The target is GlnK2, a nitrogen regulatory protein from Halobacteria.

Target sequence: MSDADLPNDGGIKLVMAIIRPDKLADVKTALAEVGAPSLTVTNVSGRGSQPAKKSQWRGEEYTVDLHQKVKVECVVADTPAEDVADAIADAAHTGEKGDGKIFILPVENAIQVRTGKTGRDAV

Its site is a strand surface where hydrophobic M16, I18, V44, F103 and L105 lie alongside charged K69, K71, E73 and K101, with loops contributing H67, G98, V107 and E108.

Starting binder: DRLIEIARAFIASGDYSPEAVREQIRELRREAGGKLLARQKSDVLTEFYLAMGEGEHEAEFDEFARALLAAQ

This minibinder meets the site mainly through helices 3 and 4 and nearby loops. All structures and outcomes here come from evaluating computer models, and none is measured. Each candidate is built on the running best, initially the starting design, and compared with it.

## Positions 50 and 54

What happens when the binder takes L50T/E54S? It is predicted to bind far worse. In helix 3, L50 lies against target V44, S45 and K69, while the shorter threonine reaches only V44. In the following loop, serine gives up E54's salt bridge to target K69, hydrogen bond to H67 and packing on G98. Either loss could matter.

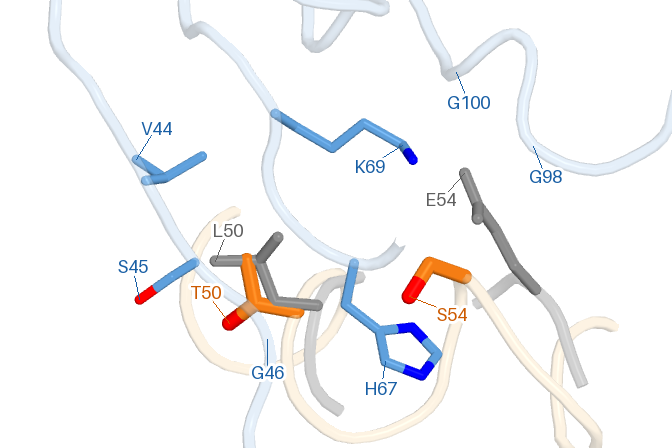
L50T/E54S near target V44, S45, H67 and K69, with old side chains gray, new ones orange and target residues blue. These views use one predicted model apiece and draw its polar contacts as dashes; the text follows the consensus of the predictions, so the two can differ.

## Proline and phenylalanine

How does L45P/L50F fare? Predicted binding is greatly reduced, and the model cannot place the binder reliably. Binder L45 normally rests on target F103. Proline lacks a backbone NH and may distort helix 3, though the two substitutions are not separated here.

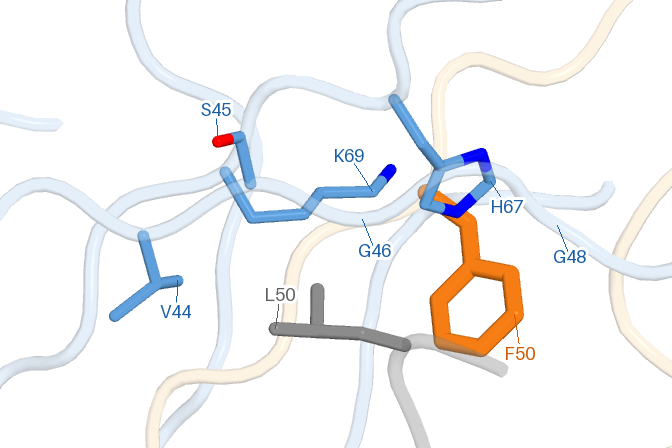
L50F near target V44, S45 and K69, with the variant laid onto the earlier design's pose.

## Serine by itself

What does E54S do alone? The candidate scores below the running best. Serine makes no lasting target contact, suggesting that glutamate's reach and charge matter beside target K69. Binder A38 also loses its backbone hydrogen bond to target E108. The drop is smaller than with L50T/E54S, so L50T probably carries its own cost.

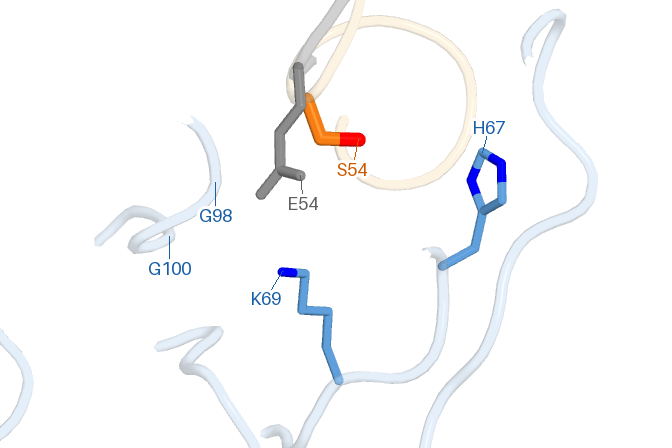
E54S beside target H67, K69 and G98.

## Two rings on helix 3

Is there room for A38H/L45Y? This is a much poorer predicted binder, with no dependable pose. Both substitutions enlarge side chains that touch hydrophobic target residues, binder A38 against V107 and L45 against F103. Crowding or buried polar groups are possible causes, but neither substitution can be singled out.

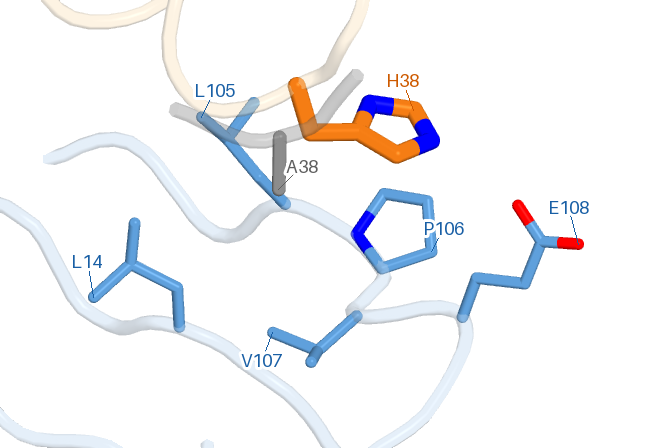
A38H beside target L14, V107 and E108.

## Phenylalanine by itself

And L50F on its own? It is predicted to diminish binding. The ring keeps leucine's partners and adds target G46 and H67, while binder A65 gains contact with target F103. However, binder T46 no longer packs on target I18, nor binder E54 on target G98. A larger residue can apparently touch more while unsettling its neighbours.

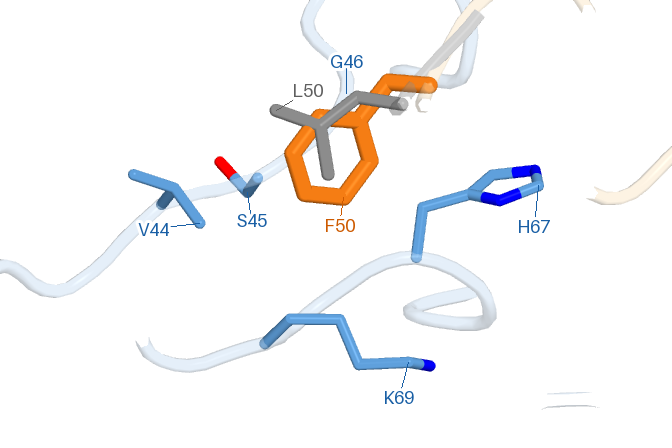
L50F among target V44, S45, G46, H67 and K69.

## Two acidic residues

What follows from D43N/E54A? Predicted binding is reduced. Binder D43's salt bridge to target K71 becomes a hydrogen bond, and alanine at 54 touches target H67 without pairing with K69. New contacts elsewhere, including binder E58 against target K101, apparently do not make up for the two lost charge pairs.

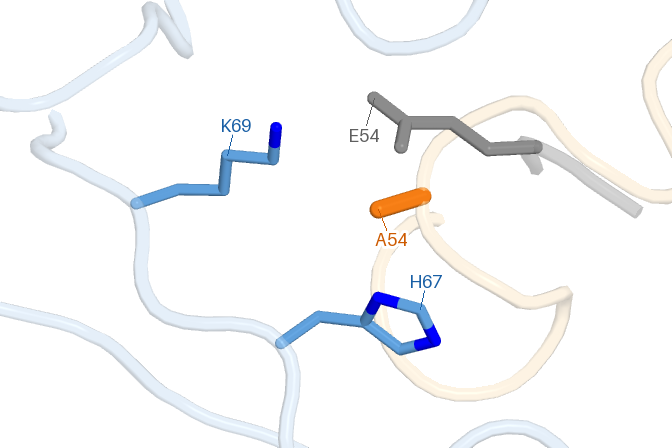
E54A near target H67 and K69, with the old binder laid onto the new pose.

## Positions 35 and 51

Where does K35Y/A51N land? It scores below the running best. The binder's loop residue K35 only grazes target E108, whereas tyrosine packs against it and forms a hydrogen bond. Asparagine at 51 bonds to the backbone of target R47, replacing alanine's backbone bond to target S49. These contacts do not readily explain the decline.

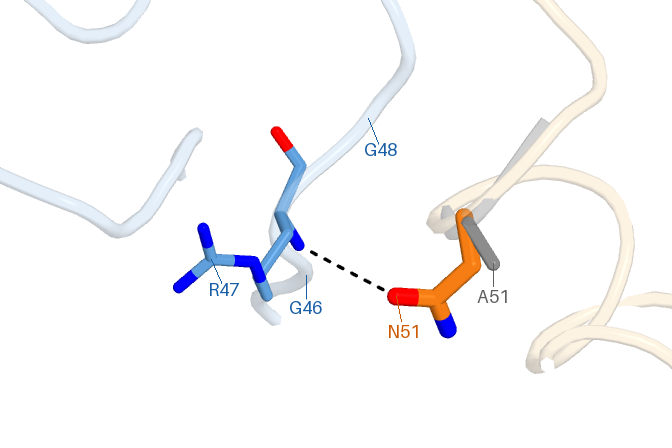
A51N beside target G46, R47 and G48.

## Neighbours at 38 and 39

What about A38Y/R39N? Predicted binding is essentially unchanged. Tyrosine keeps alanine's contacts and adds packing on target L14 and E108, so a large residue can fit here. Asparagine loses R39's salt bridge to target E73, but also removes a positive charge near target K71, which now bonds to binder S42. Gains and losses may cancel, and the starting design remains the running best.

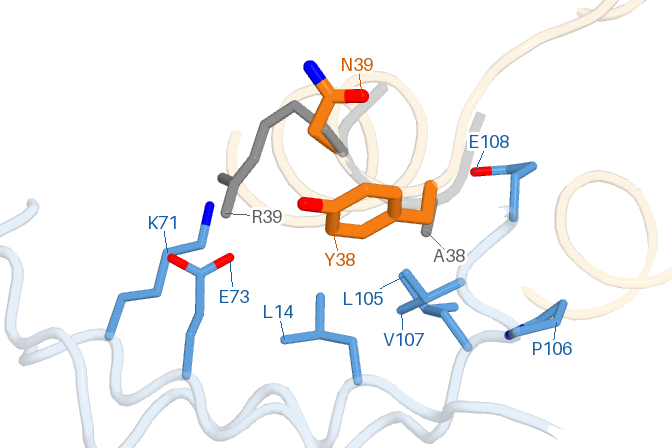
A38Y/R39N near target L14, K71, E73, V107 and E108.

## Neighbours at 49 and 50

How does the binder respond to Y49D/L50T? It is predicted to bind much worse, and its placement becomes uncertain. Binder Y49 normally covers target I18, G100 and K101. Aspartate offers a charge in place of that broad ring while threonine shortens its neighbour, probably stripping away much of the packing.

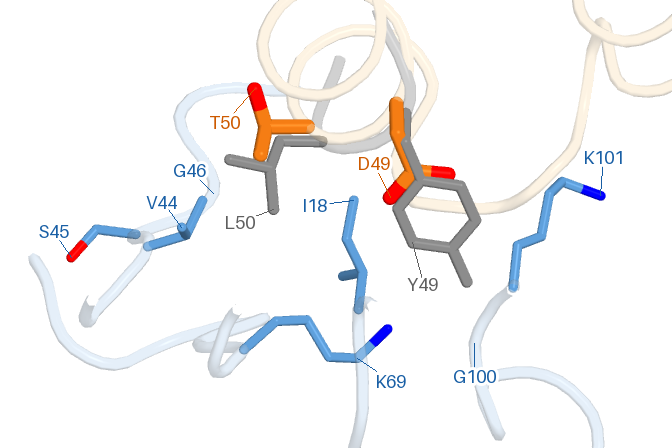
Y49D/L50T near target I18, V44, K69, G100 and K101.

## Aspartate at 38

What does A38D do? This single substitution is predicted to diminish binding sharply, leaving no trustworthy pose. Since tyrosine is accommodated in A38Y/R39N, size is an unlikely explanation. More plausibly, a carboxylate is unwelcome between the target's hydrophobic V107 and negative E108.

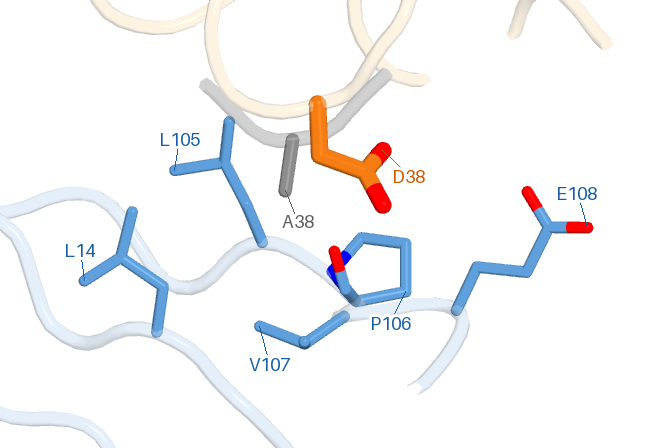
A38D beside target V107 and E108.

## Glycine in the loop

How does E54G compare? It makes a poorer predicted binder. Glycine merely brushes target K97 and retains none of glutamate's contacts with H67, K69 and G98. As with serine, the missing carboxylate is a likely cause, and a floppier loop may add to it.

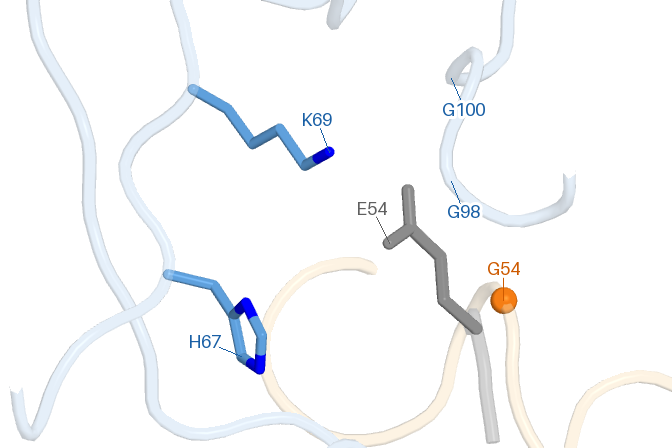
E54G near target H67, K69 and G98.

## Isoleucine and glutamine

What comes of T46I/E54Q? The candidate scores far below the running best, and the model settles on no reliable arrangement. Isoleucine lacks the hydroxyl that lets binder T46 bond to target K71, and glutamine has glutamate's length without its charge. Two target lysines thus stand to lose partners, though each substitution's share is unknown.

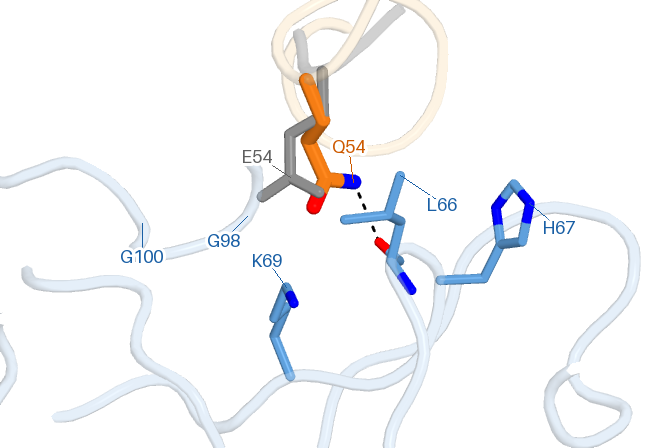
E54Q near target H67, K69 and G98.

## Glutamine at 39

What is the effect of R39Q? Predicted binding is improved, and this candidate becomes the running best. Glutamine trades arginine's salt bridge to target E73 for a hydrogen bond, while removing the positive charge near target K71. Binder S42 gains a hydrogen bond to that lysine. The likely benefit is relief from repulsion while E73 keeps a partner, a contact that the shorter asparagine does not hold.

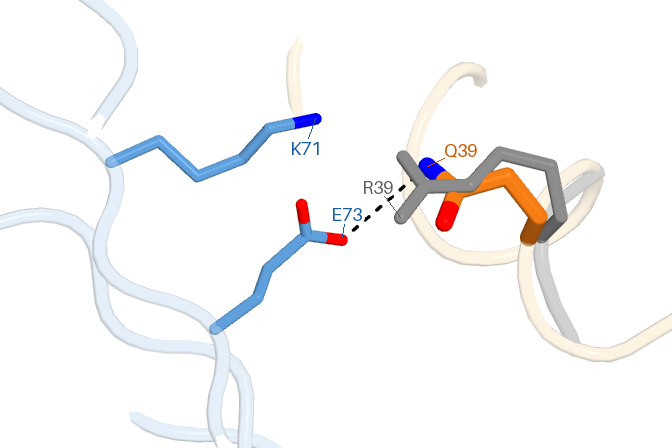
R39Q beside target K71 and E73.

## Positions 47 and 50

With R39Q in place, what does E47D/L50Y do? It is predicted to bind far worse. Shortening binder E47 breaks its salt bridge to target R47. Tyrosine at 50 touches only target V44, losing S45, G46 and K69. Binder contacts with target E108 and the packing of binder T46 on target I18 also go, suggesting that the helix shifts.

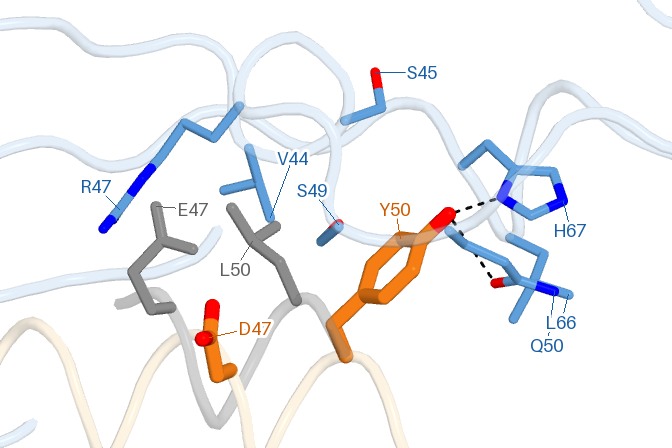
E47D/L50Y near target V44, S45 and R47.

## Positions 21 and 41

How does V21Q/K41L turn out? It is a better predicted binder and becomes the running best, retaining R39Q. Binder K41 scarcely reaches target L105, whereas leucine packs against it, matching one hydrophobic side chain with another. Position 21, in helix 2, has no persistent target contact before or after. K41L is therefore the likelier contributor, but it is not tested alone. The gain comes despite lost contacts with target E108 and the loss of binder Q39's hydrogen bond to target E73.

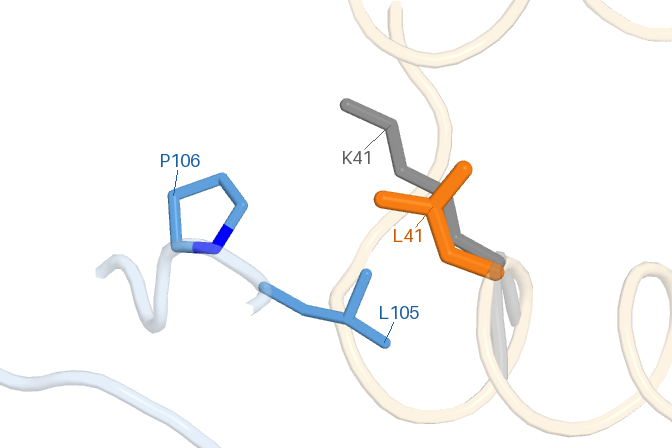
K41L beside target L105 and P106.

## Positions 45 and 61

What does L45F/F61Y bring? Predicted binding falls steeply, so the running best stands. Phenylalanine at 45 keeps target F103 and adds L105, while tyrosine at 61, in helix 4, still lies against target K101 and F103. Binder Y49 even gains a hydrogen bond to the backbone of target G100. The contacts leave this result unexplained, though crowding around F103 is possible.

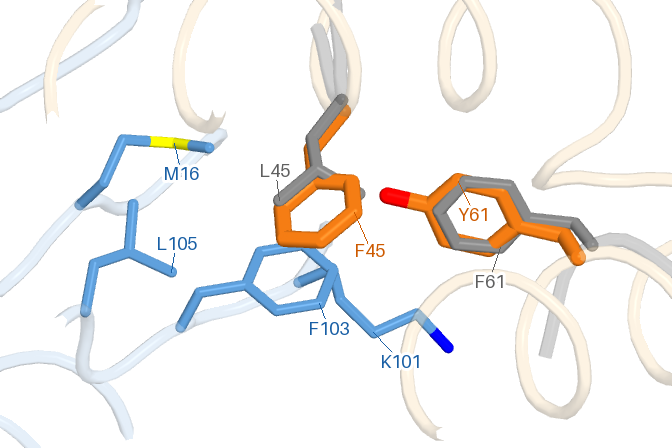
L45F/F61Y near target M16, K101, F103 and L105.

## What the target favors

The best design overall carries V21Q/R39Q/K41L. It is predicted to bind far better than the starting design, and its interface is modelled with confidence.

Final binder: DRLIEIARAFIASGDYSPEAQREQIRELRREAGGKLLAQQLSDVLTEFYLAMGEGEHEAEFDEFARALLAAQ

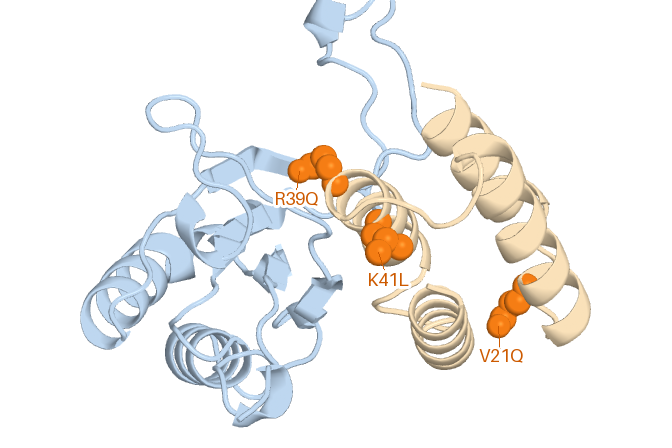
The final complex, with the target pale blue, the binder pale orange and side chains that differ from the start as orange spheres.

The predictions favor a hydrophobic cover for target F103 and L105, supplied by binder L41, L45, F61, A65 and L69. Further along, binder Y49 covers target I18, and L50 fits against target V44 and S45. Leucine is the preferred residue among those tried at 45 and 50, although the evidence at 45 comes only from paired substitutions.

Around this packing, the target's lysines call for acidic or hydrogen-bonding partners. Binder E54 pairs with target K69, and binder D62 with target K101. Binder D43, S42 and T46 all engage target K71, and neutral glutamine at 39 is favored over arginine nearby.

The predictions argue against removing the carboxylate at binder position 54, adding one at 38, or putting aromatic rings at 45 and 50. Extra contacts alone do not ensure better predicted binding.